Minibinder design against a SUKH-4 immunity protein

The target is a SUKH-4 immunity protein from Catenulispora acidiphila, or possibly one domain of it. Its site combines helices, loops and a short stretch of strand, with a hydrophobic patch bordered by acidic side chains.

Target sequence: MSAVIGMHRYPQEYVATVRAADARDYLVTTGLPEQSSIFVAAEGGELSAGGRDLLQVSDAENGGSYFIDRDSGEIMLWDGELGNLVYVNASPRQFGESVAIFEEATAGSSQDEAEEIAARLRVELETLDPSALRDETGFWQSLLMDVSIGDYADDDE

Starting binder sequence: SSMEQELARLLEAPPDPQAKTFFDKYQRVMKRGEKGPLTEKDRRDAEMFLEIAMRVYKEDNGL

Structure prediction before any mutation:
Amino acid sequence: MSAVIGMHRYPQEYVATVRAADARDYLVTTGLPEQSSIFVAAEGGELSAGGRDLLQVSDAENGGSYFIDRDSGEIMLWDGELGNLVYVNASPRQFGESVAIFEEATAGSSQDEAEEIAARLRVELETLDPSALRDETGFWQSLLMDVSIGDYADDDE
Amino acid sequence: SSMEQELARLLEAPPDPQAKTFFDKYQRVMKRGEKGPLTEKDRRDAEMFLEIAMRVYKEDNGL
């Protein structure tokens, strides 16, 4: 039986400037995963990039920081090492659910399962958020390729 | 390969971040060869990443 992923709910005052009401409400009432292999919730940063007004929702570990677009509610990743902004999901709900499914699918997996797990994740992620997979080289597609080559498998294999 | 060499040179100037993402995946797979011969799947995966990196580079630079 899988453990429930802990959720980080954001303070109302922190997300008050998020103008997308459904996204703001979701961040306060449900939140995002506290900690996972690809996301660790955090607060405190702002970024103006790509014509977007962005509020930080993750720490800077795991290759960058995740942000919410204050106007659209979209989730973006800022890769500070490469200096680029990447689209992730249409909303914090779709993002949080996608992260949870990703963690459940990859936990304890083996190299032999890697391609099947990636194929299953693609179907599930597209069901949750078709926009997440529209760019064939976008964030989730790139991450699924990492899964398919075994980057998230148990090294005991 | 000549494609690998050409892309490596092009990505050393101001990098194309998206193309570099896929070139880095190519390099991670090829690095497995330091621990033993690459499997057939490893070679196919590496080739796929290199082709994606080149395609992304061309698209991002209008080629």

Nothing here is measured: the structures are predictions, and each effect comes from comparing computed interfaces.

The 63-residue binder starts with F22, F49 and I52 against target M145. Along its second helix, P17 meets target L82 and N84, Q18 hydrogen-bonds to target T137, and K25, R28 and R32 form salt bridges with target D146 or D151. On its third helix, K41 pairs with target E115. Each step mutates the parent, meaning the best binder so far. Residues numbered above 63 always belong to the target.

Step 1. P17I, K20E and R32I together are predicted to be strongly harmful. In the parent, P17 rests on target L82 and N84, K20 grazes L82, and R32 holds D151 and the I149 backbone. The variant cannot be placed reliably, so its contacts are unknown, although isoleucine could make neither of the arginine's polar bonds.

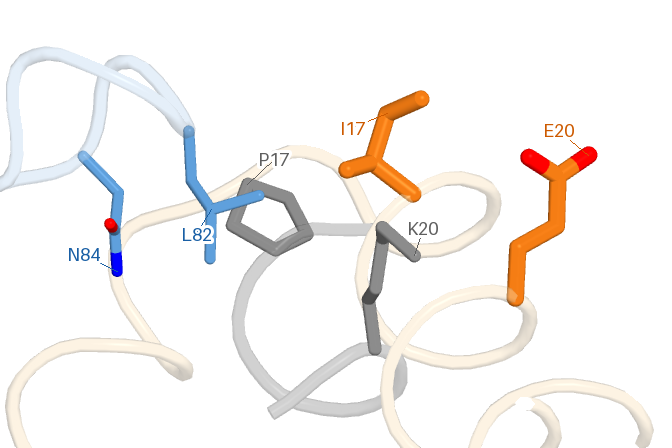
P17I and K20E laid onto the parent's pose near target L82 and N84, with old side chains gray, new ones orange and target residues blue. Each close-up shows one of several predicted models, with close polar atoms joined by dashes; the text counts only contacts that most of the models share.

Step 2. For R28K with K41V, the predicted effect is strongly negative. Binder R28 bridges target D146 and D151, whereas lysine keeps only D151. V41 hardly reaches target E115, giving up that salt bridge and a hydrogen bond to the S148 backbone. Either mutation could account for the cost.

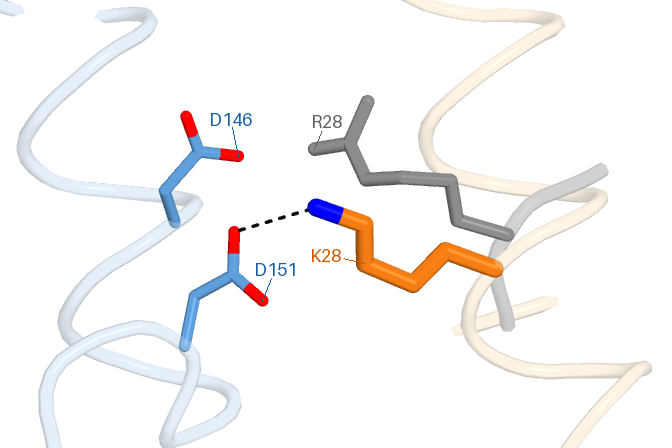
R28K beside target D146 and D151.

Step 3. P17L with R32L is predicted to be highly deleterious. No dependable pose emerges to show whether L17 takes over the contacts with target L82 and N84. As in step 1, an aliphatic residue replaces the arginine paired with D151, but position 17 changes both times, so the causes cannot be separated.

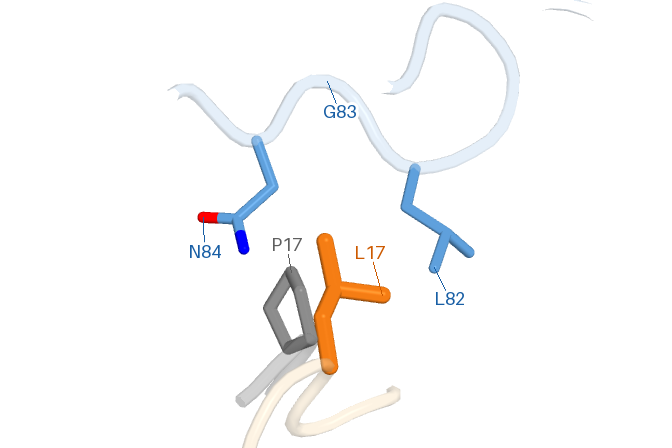
P17L with target L82, G83 and N84.

Step 4. F22W and R55Q are predicted to be harmful. Tryptophan covers the same target residues as phenylalanine, T137, S142 and M145, but binder I52 loses M145, perhaps displaced by the larger ring. Q55 gives up the arginine's faint contact with T137.

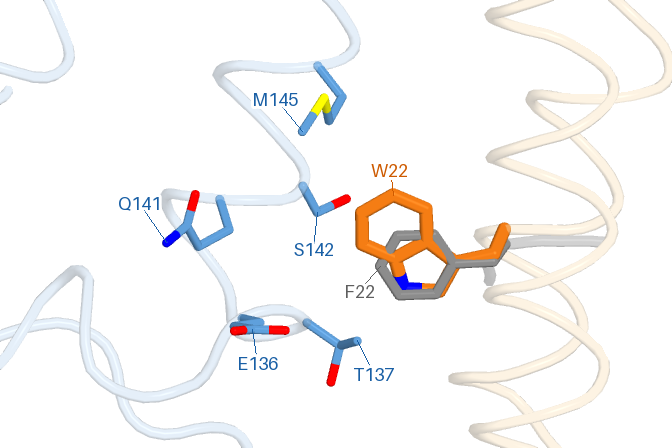
F22W among target T137, Q141, S142 and M145.

Step 5. Combining R28A, K41R and D45L has a negative predicted effect. The binder adopts a different pose, in which A28 has no lasting partner. R41 leaves target E115 and S148 for the target's A3 backbone, V4 and E104, and position 45 moves from I149 to E104. Removing the salt bridges to D146 and D151 may help release the original arrangement.

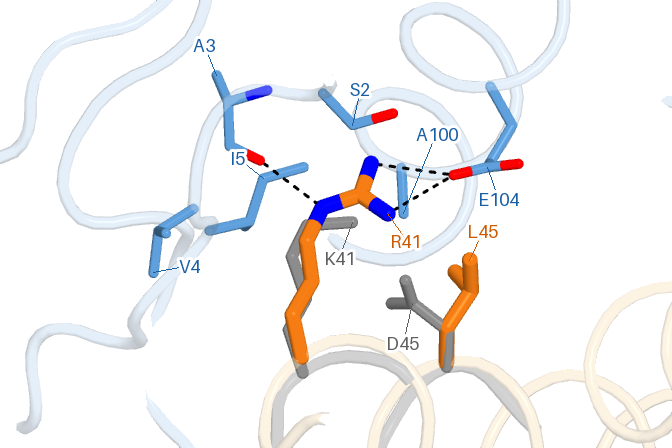
K41R and D45L near target A3, V4 and E104, with the old binder laid onto the new pose.

Step 6. F22V, K41F and D45S are predicted to be deleterious. V22 loses target S142, F41 lies against E115, S148 and I149 without the lysine's polar bonds, and S45 only brushes I149. New contacts appear, including a salt bridge from binder R55 to E136, but I52 leaves M145, V56 leaves T137 and P17 leaves L82. The thinner packing may outweigh the gains.

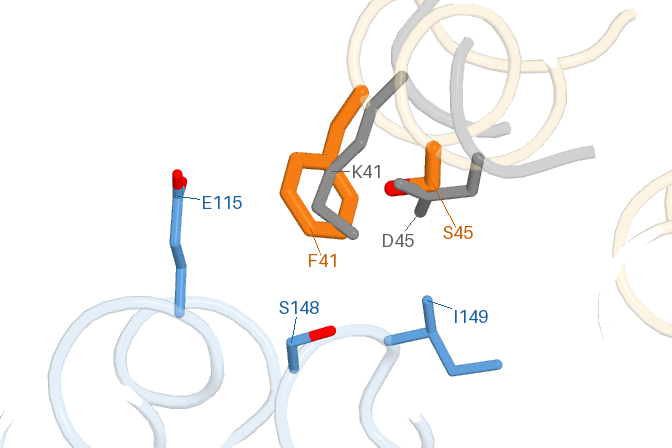
K41F and D45S facing target E115, S148 and I149.

Step 7. The predicted effect of F22L with R55W is negative. Leucine keeps target M145 but drops T137 and S142, and W55 finds no stable partner. Binder Q18 and K25 pack more extensively, while I52 again loses M145. Leucine may be too small to span the surface that the ring covers.

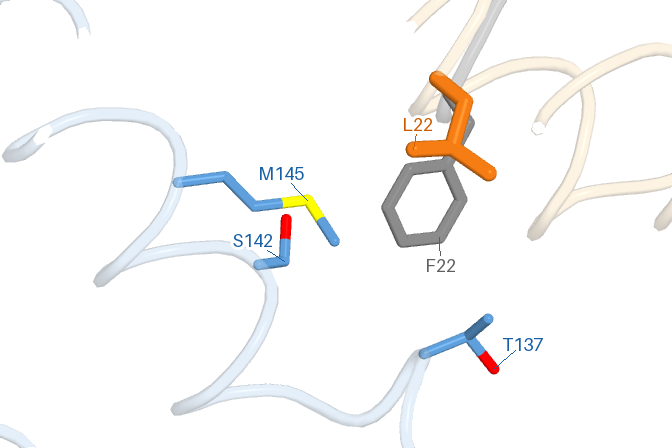
F22L with target T137, S142 and M145.

Step 8. Q18K with F22Y is predicted to be beneficial, and this variant becomes the parent. K18 still hydrogen-bonds to target T137, now also lies against it, and adds a salt bridge to D135. Y22 preserves the phenylalanine's packing and hydrogen-bonds to the T137 backbone, as Q18 previously did. A positive charge and a hydroxyl both plausibly suit this polar, acidic loop, and neither can be credited alone.

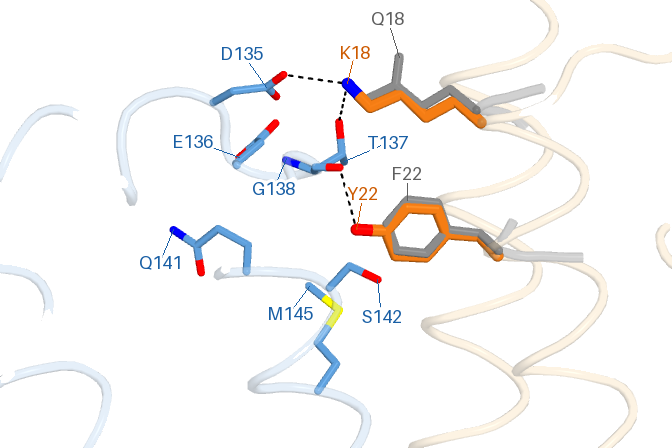
Q18K and F22Y near target D135, T137, S142 and M145.

Step 9. P17M, K41R and R55Y are predicted to be very harmful. M17 retains target L82 and N84, R41 reproduces the lysine's bonds to E115 and S148, and binder R44 gains a salt bridge to E115. Y55 loses only a marginal contact with T137. These contacts do not explain so large a decline.

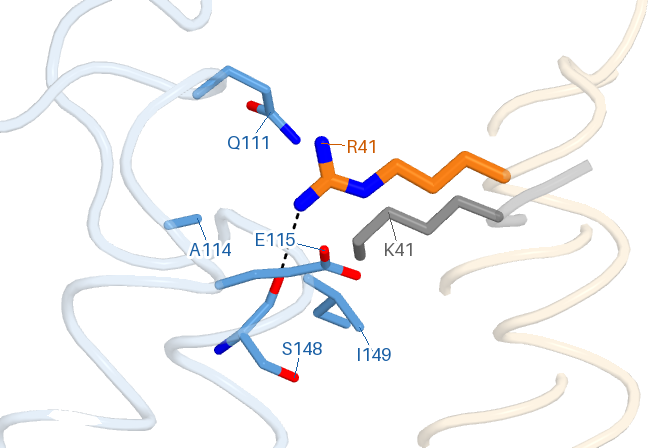
K41R among target Q111, E115, S148 and I149.

Step 10. R28Y with R55K has a negative predicted effect. Y28 leans on target I149 and hydrogen-bonds to D151 and D156, replacing salt bridges to D146 and D151. Position 55 merely shifts its glancing contact from T137 to E136. Neutral hydrogen bonds probably serve this acidic cluster less well than a positive charge.

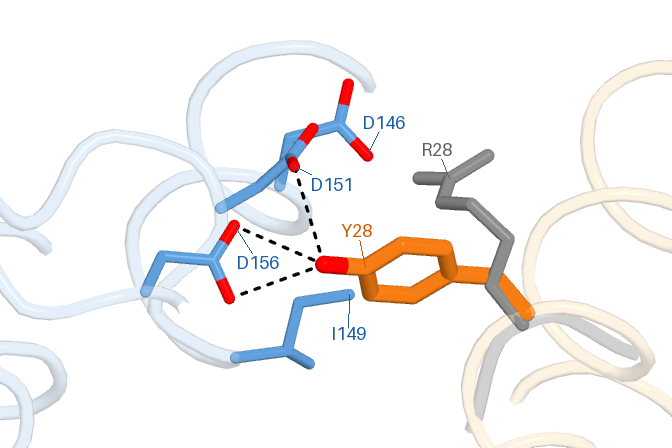
R28Y with target D146, I149, D151 and D156.

Step 11. R28H, D45T and R55F together are predicted to be strongly deleterious. Histidine, shorter than arginine and mostly uncharged, hydrogen-bonds to target D151 but makes neither salt bridge. T45 scarcely meets I149, F55 has no lasting contact, and binder K41 loses its bond to the S148 backbone. The cost may be spread over both helices.

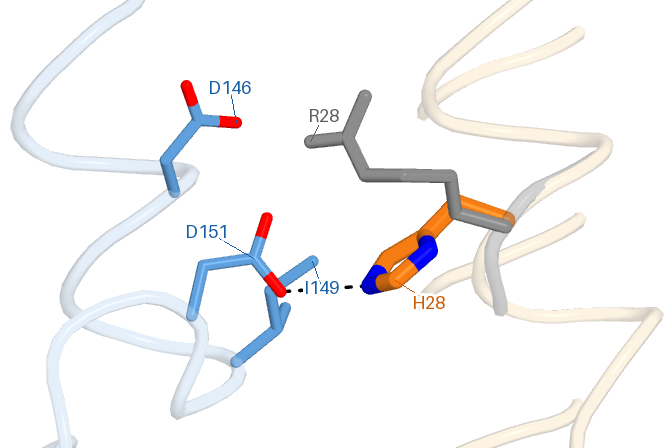
R28H near target D146, I149 and D151.

Step 12. For K25E, F49P and I52F, the predicted effect is strongly negative. The variant has no trustworthy pose. In the parent, K25 bonds to target S142 and D146, F49 covers M145 and I149, and I52 adjoins M145. Glutamate could repel D146, proline could disrupt the third helix, and F52 could crowd the patch.

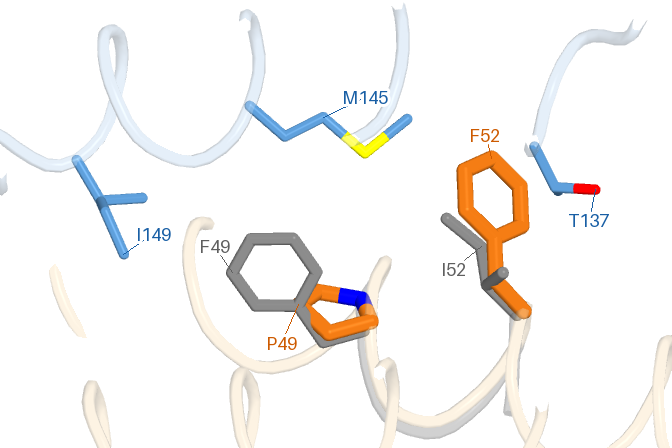
F49P and I52F laid onto the parent's pose by target T137, M145 and I149.

Step 13. P17D, I52V and R55A are predicted to be very harmful. D17 stays on target L82 and hydrogen-bonds to N84, but V52 leaves M145 and only skims T137, while A55 makes no consistent contact. Binder K25 also loses its packing and backbone bond at S142. A looser center may contribute, as may adding negative charge near an acidic site.

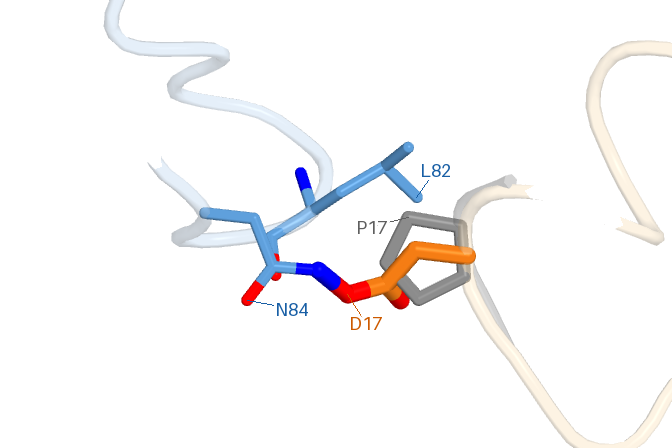
P17D beside target L82 and N84.

Step 14. K25F with R28Y is predicted to be highly deleterious. No reliable placement is found. Both binder residues that pair with target D146 become uncharged rings, and phenylalanine cannot supply the lysine's hydrogen bonds to S142. Since R28Y still allows a pose in step 10, suspicion falls on K25F or on the combined loss of charge.

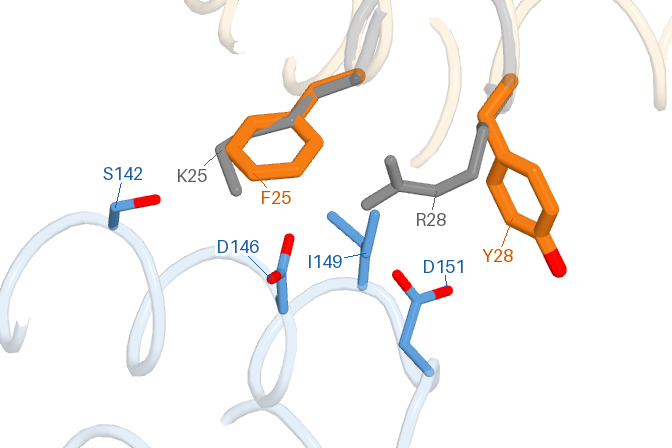
K25F and R28Y laid onto the parent's pose near target S142, D146, I149 and D151.

Step 15. K18H and V56Y have a strongly negative predicted effect. H18 abandons target D135 and T137 and just grazes N84. Y56 turns a faint contact with T137 into packing and a hydrogen bond, while binder Y22 slips off S142. The added contact apparently cannot make up for these losses.

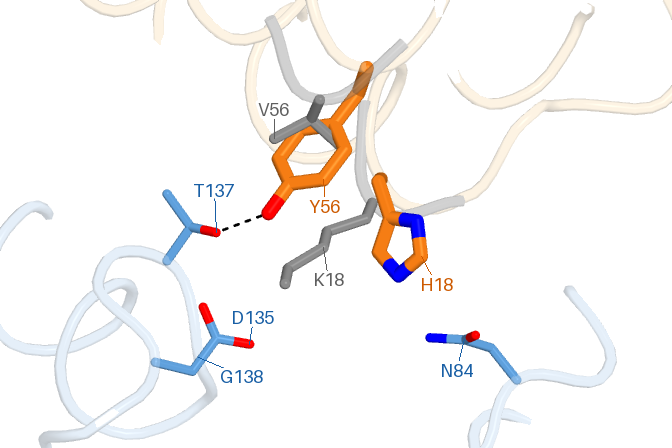
K18H and V56Y with target N84, D135 and T137.

Step 16. P17W, K18R and R28K are predicted to be harmful. W17 extends the proline's packing to target V86 and hydrogen-bonds to N84. R18 keeps a hydrogen bond to T137 but loses D135, and K28 loses D146, as in step 2. Binder V29 gains I149 as Y22 leaves S142. The missing salt bridges may dominate, suggesting that side-chain geometry matters even when charge is conserved.

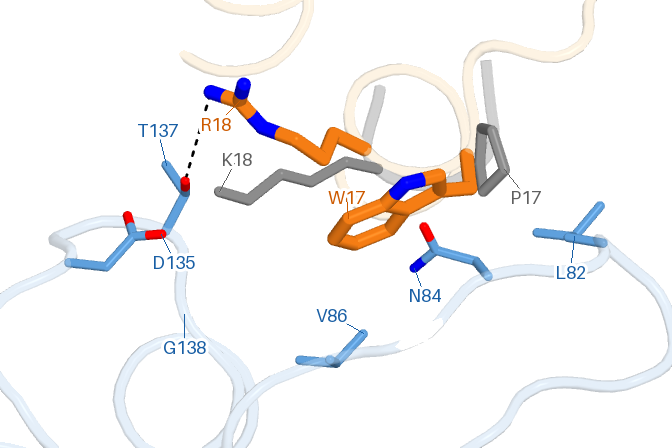
P17W and K18R near target L82, N84, V86, D135 and T137.

Step 17. V29Y with K41Y is predicted to be strongly deleterious. The parent's V29 lightly touches target I149, and K41 holds E115 and the S148 backbone. The variant's placement is too uncertain to assign contacts, so crowding by two rings and loss of the charge pair remain only possible explanations.

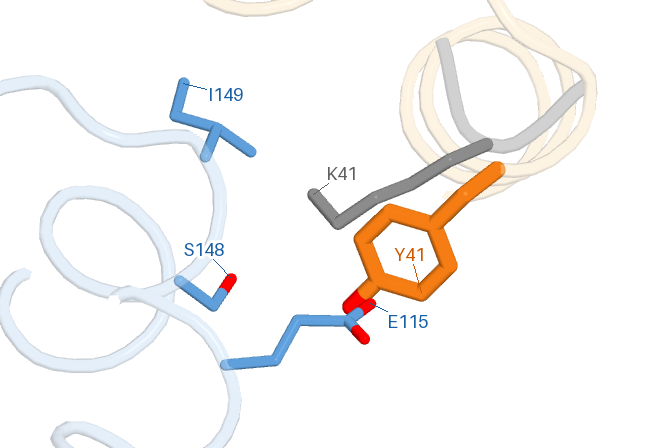
K41Y laid onto the parent's pose by target E115, S148 and I149.

Step 18. P14K, P17W and F49L are predicted to be helpful, and all three pass into the new parent. K14, in a loop, stays clear of the target, as the proline did. W17 adds target V86 to L82 and N84, and L49 keeps M145 and I149. Binder K25 and M48 now meet M145 and V29 meets I149, perhaps because leucine leaves more room.

In exchange, K18 no longer packs against T137, Y22 loses its backbone hydrogen bond, and K41 loses its salt bridge. Broader packing may outweigh these losses, but no mutation is isolated, and P17W also appears in the unfavorable step 16.

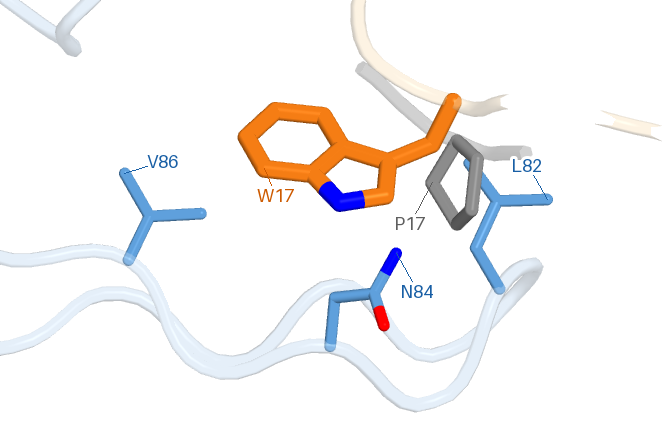
P17W against target L82, N84 and V86.

Step 19. The predicted effect of K18L with K41L is strongly negative. L18 touches target T137 but lacks the hydrogen bond there and the salt bridge to D135. L41 barely reaches E115 and loses the S148 backbone bond. Leucine has no counterpart to lysine's amino group, which likely matters at these polar edges.

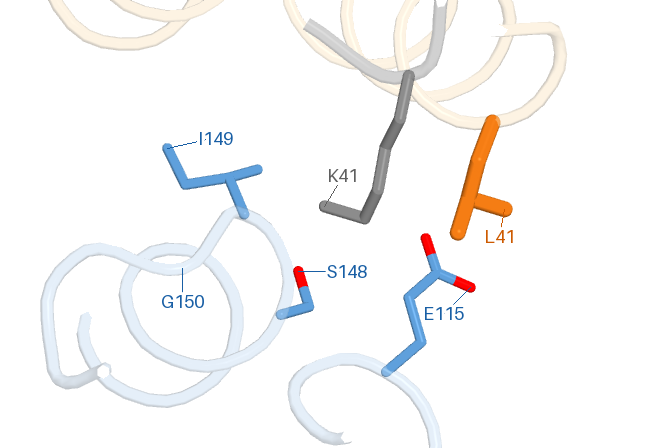
K41L near target E115, S148, I149 and G150.

The best design is that of step 18, carrying P14K, P17W, Q18K, F22Y and F49L. Its interface is modelled with confidence and is predicted to be far better than the starting one.

Final binder sequence: SSMEQELARLLEAKPDWKAKTYFDKYQRVMKRGEKGPLTEKDRRDAEMLLEIAMRVYKEDNGL

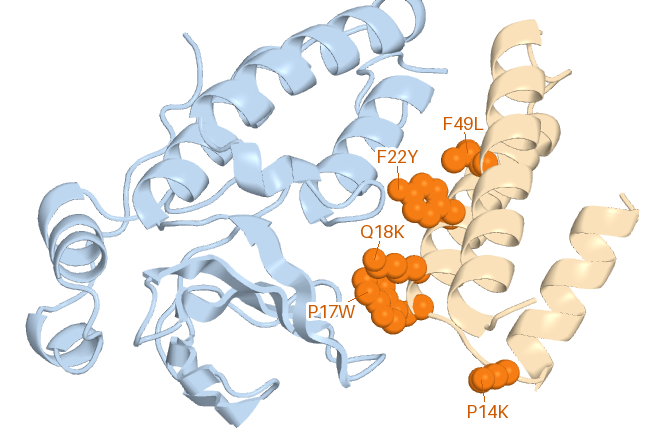
The final complex, with the target pale blue, the binder pale orange and side chains that differ from the start as orange spheres.

The predictions favor a binder that covers target M145 and I149 with close-fitting side chains, here Y22, V29, M48 and L49. At binder position 22 they favor a single aromatic ring, since variants with tryptophan, leucine or valine fare worse. W17 offers a broad surface to target L82, N84 and V86.

Around this center, they favor positive side chains of suitable reach: K18 for target D135 and T137, K25 for S142 and D146, R28 for both D146 and D151, R32 for D151 and the I149 backbone, and K41 for E115 and the S148 backbone. They argue against making these positions hydrophobic, aromatic or acidic, treating lysine and arginine as interchangeable, or putting proline within the third helix. Because every step combines mutations, each preference is an inference from the pattern of predicted outcomes.